Student: The target is the thiamine biosynthesis protein ThiS from Acidianus: MKIKIFLLKENLVKEMEMPNNSKVKDLIKALGFTVQGTVVLRDGTPIVEEENLMPEDKITVILTATGG

The starting nanobody, numbered sequentially along its chain, is: DVQLVESGGGLVQPGGSLRLSCAASGRTSDIVLMGWFRQAPGKAREFVVAISRNGFTVDAVSLEGRFTISRDNAKNTVYLQINSLRPEDTAVYYCASLEWYSSGSWEDAEVTKYWGQGTLVTVSS

Computed backbone of the complex, before any changes:
């Protein structure tokens, strides 16, 4: 499935192909981030790490910490 | 288009507090996130805090909760409360808004970000 991701810190939009049934945590790992230090929004609404990604999602990724 | 106007910057002493305002005008219905960034002299602009359309707030953990965002929907205005100010908080503070925009299909979806002109906060002993 294809999704679009806006990386807030990098000011960059990426289109990514993810396996079907991928979860938010799988995306966070694929981007090289940690779940604890990352907030993920779907169209401005927060989604948790166990939530499934949807085809054609528009995702905003916010890095909140590098260690606390 | 969206226009953002910041206010409330100034000179403060260490340990003090300051409240910044950002009024949004124009076409604001597609904004999914509003927030604050800052840029200290000689450094890259960095994320401070944001509030989503549904009221969820997120801040940079390195700021130790000293920065609190709130919103007045009736005025399309967000506020930044800065407490326990330190010299390293000296920066130009920029309000920003973010929308996902599409002309007709997901393939065309883009992010549009609007910036204010910035307001200077100086913390000096």
């Amino acid at each position: 499935m294809k999704i679009k991701i806006f990386l807030l810190k990098e000011n960059l939009v990426k289109e990514m192909e993810m396996p079907n049934n991928s979860k938010v945590k799988d995306l966070i790992k694929a981007l090289g981030f940690t779940v604890q230090g990352t907030v993920v929004l779907r169209d401005g609404t927060p989604i948790v790490e166990e939530e499934n990604l949807m085809p054609e999602d528009k995702i905003t990724v916010i890095l909140t910490a590098t260690g606390g | 288009d969206v226009q953002l106007v910041e206010s409330g910057g100034g000179l403060v002493q260490p340990g003090g507090s300051l409240r910044l305002s950002c009024a949004a005008s124009g076409r604001t219905s597609d904004i999914v996130l509003m927030g604050w960034f800052r840029q200290a002299p000689g450094k890259a602009r960095e994320f401070v805090v944001a509030i989503s359309r549904n009221g969820f707030t997120v801040d940079a953990v390195s700021l130790e909760g000293r920065f609190t965002i709130s919103r007045d929907n009736a005025k399309n205005t967000v506020y930044l409360q800065i407490n326990s100010l330190r010299p390293e908080d000296t920066a130009v503070y920029y309000c920003a808004s973010l929308e996902w925009y599409s002309s007709g299909s997901w393939e065309d979806a883009e992010v549009t970000k609007y910036w204010g002109q910035g307001t200077l906060v100086t913390v000096s002993s």

Tutor: Every structure and effect here comes from a computational prediction rather than a measurement.

Student: What happens with Ser52 to Lys and Val58 to Ser, both in CDR2?

Tutor: The variant is predicted to bind more weakly. Ser52 hydrogen bonds to the target's Gly44 backbone, and Val58 rests against target Val39, Ile62 and Thr64. Losing either interaction could matter, but the variant has no reliable pose to inspect. The starting design remains the parent sequence.

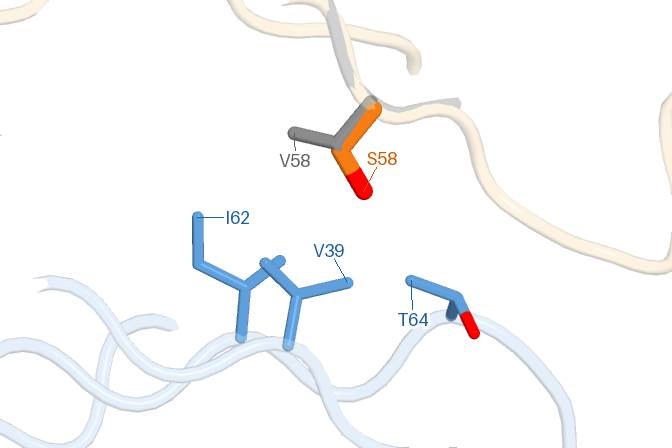
Val58 to Ser, overlaid on the parent's pose, with the old side chain gray, the new one orange, and target Val39, Ile62 and Thr64 blue. The close-ups each come from a single predicted structure, whose polar contacts are dashed; the text counts only contacts that most of the models share.

Student: And Lys113 to Leu, in CDR3?

Tutor: Predicted affinity is higher, and the change is kept. Lysine touches target Phe6 and hydrogen bonds to target Asn11, whereas leucine meets the target's Leu8. This greasy patch probably suits a hydrocarbon side chain better than a charged one.

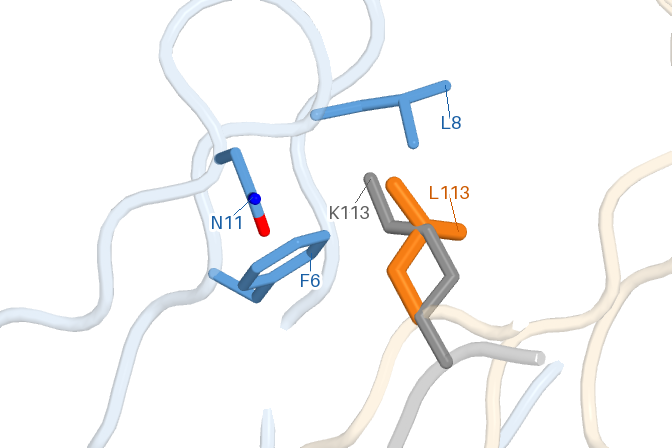
Lys113 to Leu beside target Phe6, Leu8 and Asn11.

Student: What about Trp100 to Asn with Trp106 to Glu?

Tutor: That variant is expected to be a much weaker binder, so both tryptophans stay. Trp100 lies against target Lys4 and Lys58 and hydrogen bonds to target Thr60. Trp106 spans the target's Lys2, Ile3, Lys4, Glu15, Glu56 and Lys58. Smaller polar residues probably cannot replace so much ring surface, though their placement is uncertain.

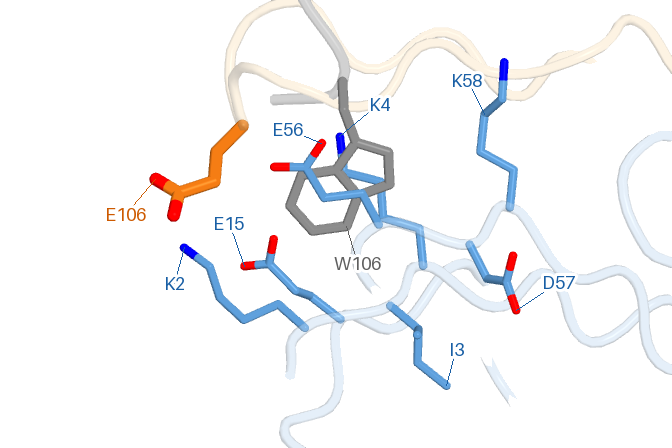
Trp106 to Glu, overlaid on the parent's pose, near target Lys2, Lys4, Glu56 and Lys58.

Student: How do Val32 to Ile in CDR1 and Val111 to Pro in CDR3 fare?

Tutor: Together they are predicted to be beneficial, and both enter the parent sequence. The larger Ile32 keeps contact with target Asp43 and also reaches Gly44. Pro111 covers target Phe6 and Val13 as valine does, and may stiffen the loop. Either could be responsible.

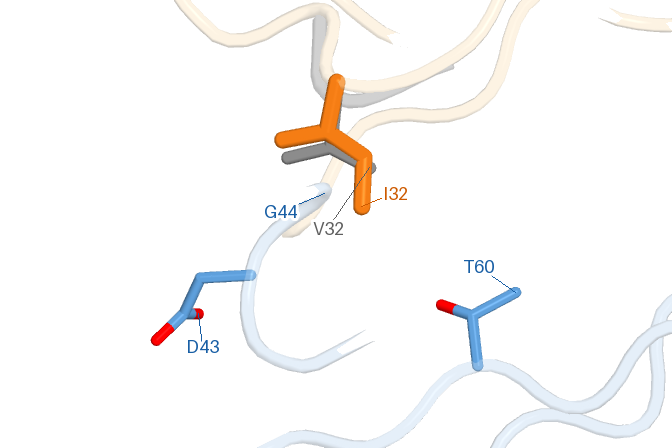
Val32 to Ile near target Asp43, Gly44 and Thr60.

Student: Suppose we combine Asp59 to Gly, Pro111 to Ile and Leu113 to Ile?

Tutor: Predicted affinity is lower, so the parent sequence stands. Leu113 now touches target Phe6, Leu8 and Asn11, but isoleucine reaches only Phe6, perhaps because it branches nearer the backbone. The binder's Trp100 also loses its hydrogen bond. Position 111 keeps its partners, and position 59 only grazes target Thr64 either way.

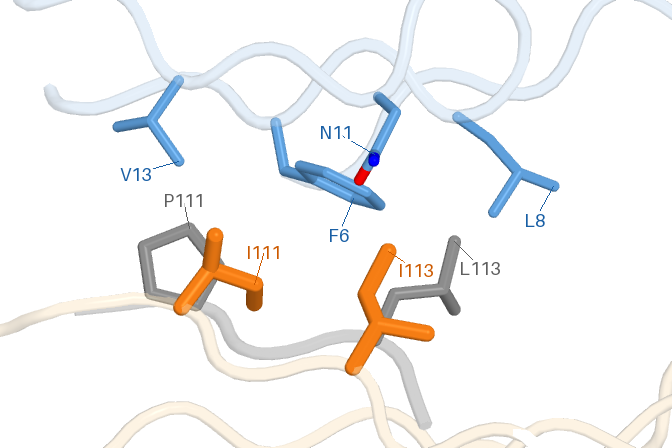
Leu113 to Ile and Pro111 to Ile beside target Phe6, Leu8, Asn11 and Val13.

Student: What of Leu33 to Ile, Arg53 to Leu and Leu98 to Asn?

Tutor: This variant is predicted to bind far more weakly and is dropped. Position 33 loses target Leu41, and position 53 loses a faint contact with target Asp43. Asn98 hydrogen bonds to target Thr60 but puts a polar amide against Phe6 and Leu8, while the binder's Phe47 and Leu113 leave that leucine. Disrupted hydrophobic packing is a plausible cause.

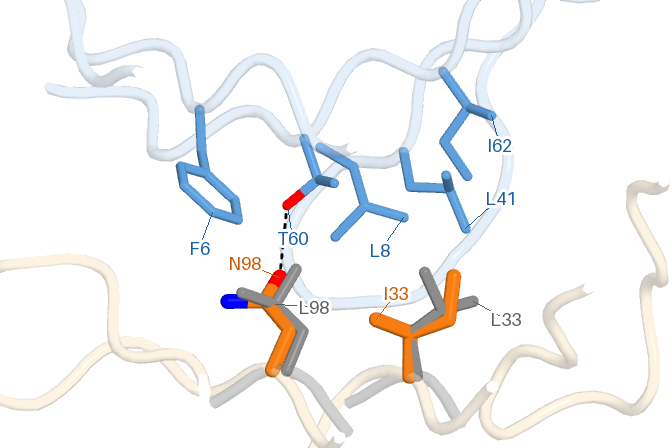
Leu98 to Asn and Leu33 to Ile among target Phe6, Leu8, Leu41, Thr60 and Ile62.

Student: And Asn54 to Ser alone?

Tutor: It is predicted to be neutral and is not adopted. Both of these small polar residues merely brush the target loop around Gly44 and Pro46, so little seems at stake.

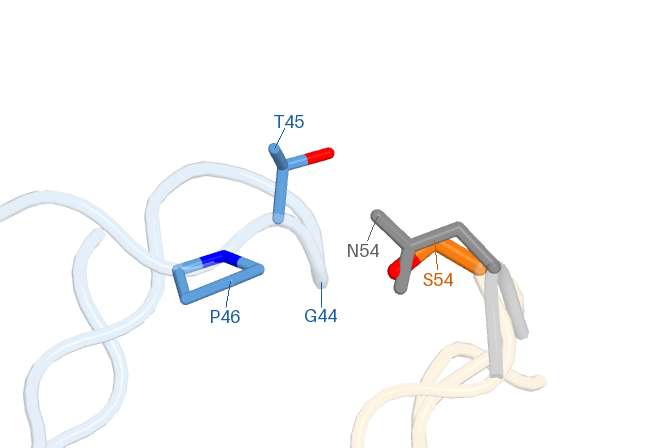
Asn54 to Ser near target Gly44, Thr45 and Pro46.

Student: How about Trp100 to Ile with Asp108 to Tyr?

Tutor: Predicted affinity is much lower, and neither is kept. Tryptophan contacts target Lys4, Phe6, Lys58 and Thr60, while isoleucine hardly reaches Lys58 and has no side-chain hydrogen bond donor. Position 108 gives up only a marginal contact with target Lys4, so the missing tryptophan is the likelier cause.

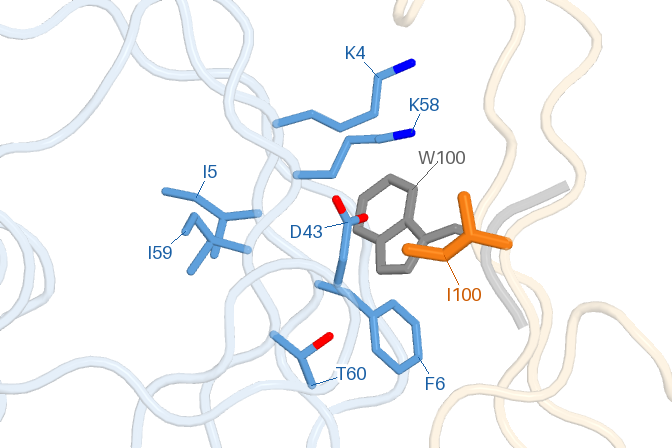
Trp100 to Ile near target Lys4, Phe6, Lys58 and Thr60.

Student: What comes of Ser52 to Thr, Glu110 to Arg and Thr112 to Ile?

Tutor: The variant is expected to be a stronger binder and becomes the parent sequence. Position 52 trades its hydrogen bond to target Gly44 for packing against target Leu41, which threonine's extra methyl may favor. However, the binder's Leu33 and Phe56 lose Leu41, and positions 110 and 112 make no lasting target contact, so the gain is only partly explained.

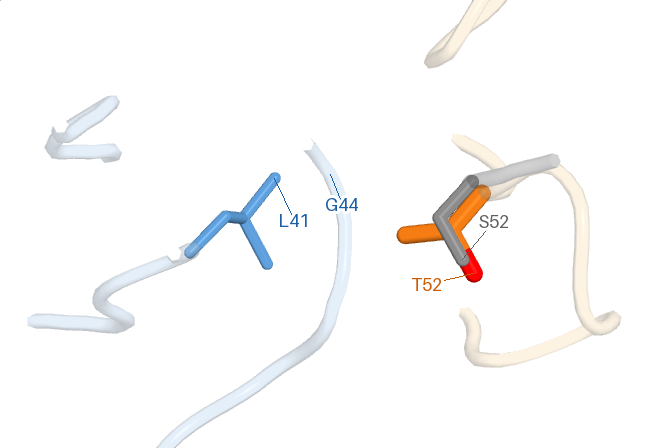
Ser52 to Thr beside target Leu41 and Gly44.

Student: And Leu33 to Met, Phe56 to Leu and Pro111 to Val?

Tutor: The set is predicted to be strongly deleterious and is discarded. Met33 adds target Leu8 to its Ile62 contact, Leu56 still meets target Pro46, and Val111 keeps target Phe6 and Val13. Yet the binder's Val61 loses its packing and backbone hydrogen bond with target Thr64, suggesting a shift at that edge.

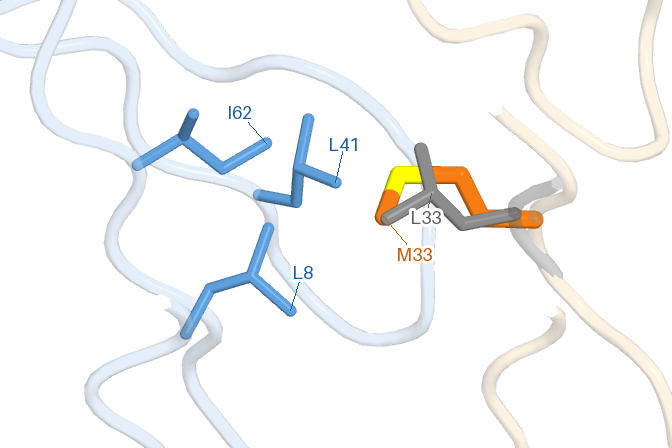
Leu33 to Met near target Leu8, Leu41 and Ile62.

Student: What does Pro111 to Thr with Leu113 to Tyr do?

Tutor: Binding is predicted to be much weaker, leaving the parent sequence unchanged. Thr111 keeps proline's partners, but Tyr113 retains only target Phe6 and loses Leu8. The binder's Phe37 also leaves that leucine, and Val61 again loses its backbone bond. The bulkier ring may fit poorly here, and contacts gained elsewhere do not appear to compensate.

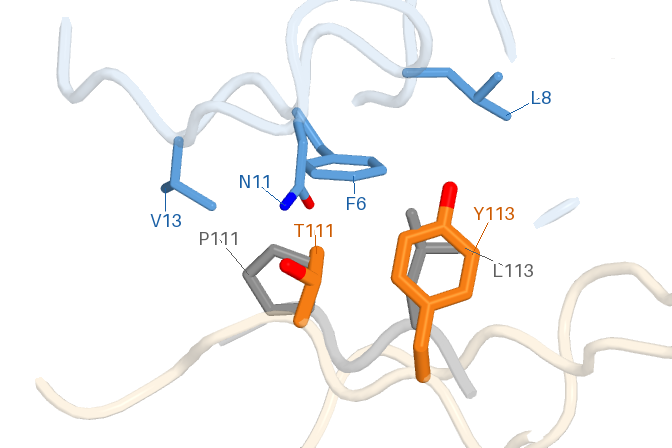
Leu113 to Tyr and Pro111 to Thr beside target Phe6, Leu8, Asn11 and Val13.

Student: What about Asn54 to Ser, Ser102 to Thr and Ile112 to Val?

Tutor: Predicted affinity is essentially unchanged, and none is carried forward. Position 54 loses a glancing contact with target Pro46, and the other two are conservative changes with no steady target partner.

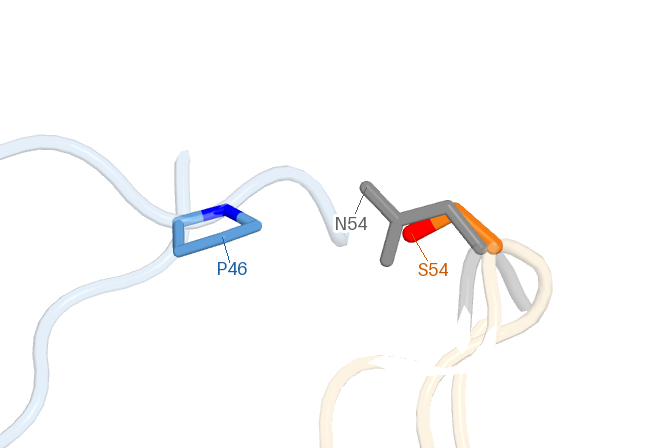
Asn54 to Ser near target Pro46.

Student: And Asp30 to Asn, in CDR1?

Tutor: This is predicted to be neutral, so Asp30 stays. Neither residue engages the target, which probably explains why removing the charge matters little.

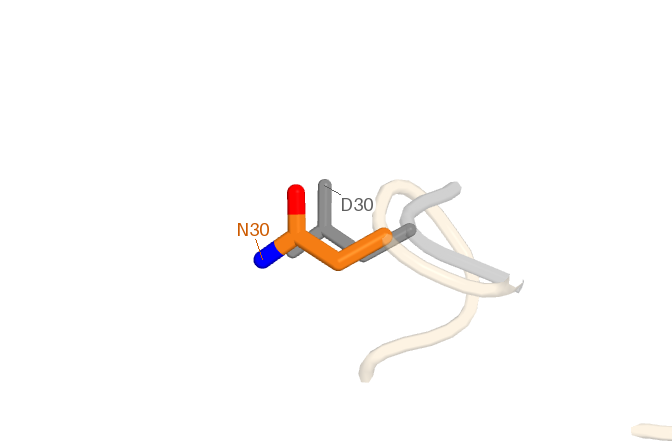
Asp30 to Asn, with no target residue close enough to draw.

Student: How do Asn54 to Tyr, Trp100 to Tyr and Ala109 to Glu fare?

Tutor: The result is expected to be a far weaker binder and is set aside. Tyr54 gains target Gly44, and Glu109 forms a salt bridge with target Lys58. But Tyr100, though bonded to the target's Ile59 backbone, loses Lys4, Phe6 and Thr60, and the binder's Ile32 loses both its partners. The new contacts apparently cannot offset these losses.

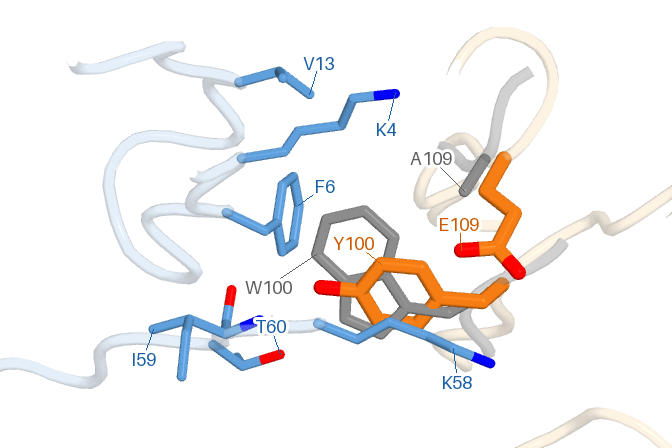
Trp100 to Tyr and Ala109 to Glu near target Lys4, Phe6, Lys58, Ile59 and Thr60.

Student: What about Arg53 to Lys, Asn54 to Ser and Tyr101 to Arg?

Tutor: This variant is predicted to bind more tightly, and all three join the parent sequence. None of the new residues holds a steady target contact, although the binder's Leu33 regains target Leu41. Ser54 looks neutral in earlier variants, which points toward the other two, but the contacts give no clear explanation.

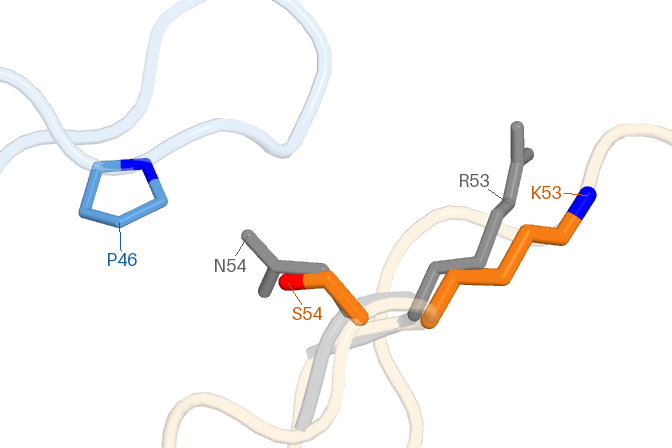
Asn54 to Ser and Arg53 to Lys, with target Pro46.

Student: And Leu98 to Gln with Trp100 to Tyr?

Tutor: Predicted affinity is far lower, so neither is retained. Gln98 hydrogen bonds to target Thr60 but sets a polar group beside Phe6. Tyr100 bonds to the target's backbone at Phe6 and Ile59, yet loses the packing on Lys4 and Phe6 and the bond to Thr60. Added hydrogen bonds again seem a poor exchange for nonpolar contact.

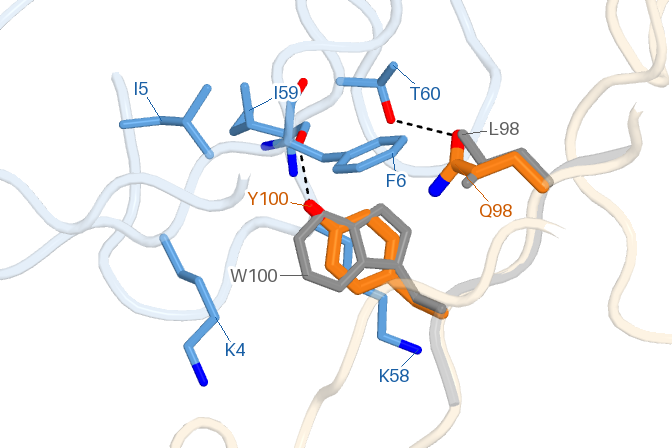
Trp100 to Tyr and Leu98 to Gln near target Lys4, Phe6, Lys58, Ile59 and Thr60.

Student: Which design is best overall?

Tutor: The current parent sequence, which has a confidently modelled interface and is predicted to bind far more tightly than the start: DVQLVESGGGLVQPGGSLRLSCAASGRTSDIILMGWFRQAPGKAREFVVAITKSGFTVDAVSLEGRFTISRDNAKNTVYLQINSLRPEDTAVYYCASLEWRSSGSWEDARPILYWGQGTLVTVSS

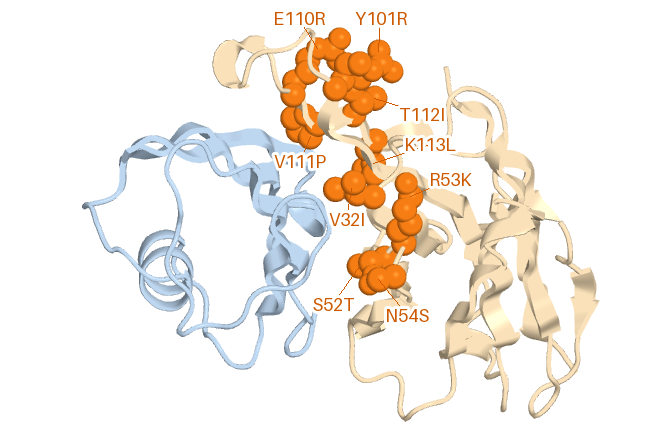
The final complex, with the target pale blue, the binder pale orange, and side chains that differ from the start as orange spheres.

Student: What does this target want from a binder?

Tutor: The predictions favor large aromatic rings at binder positions 100 and 106, where tryptophans lie against target Lys4 and Lys58. The backbone of binder residues 106, 107 and 109 also hydrogen bonds to that Lys4.

They also favor nonpolar cover for the target's Phe6, Leu8 and Val13, supplied by the binder's Leu98, Pro111, Leu113 and framework Phe37 and Phe47. Binder Ile32, Leu33, Thr52, Phe56 and Val58 extend the packing across the target's Val39 to Pro46 stretch and Ile62. Binder positions 30 and 54 tolerate the small polar changes tried.

The predictions argue against replacing Trp100, putting an amide at 98, or using lysine, isoleucine or tyrosine at 113. Only the preference for leucine over lysine is isolated, so the others remain inferences from combined changes.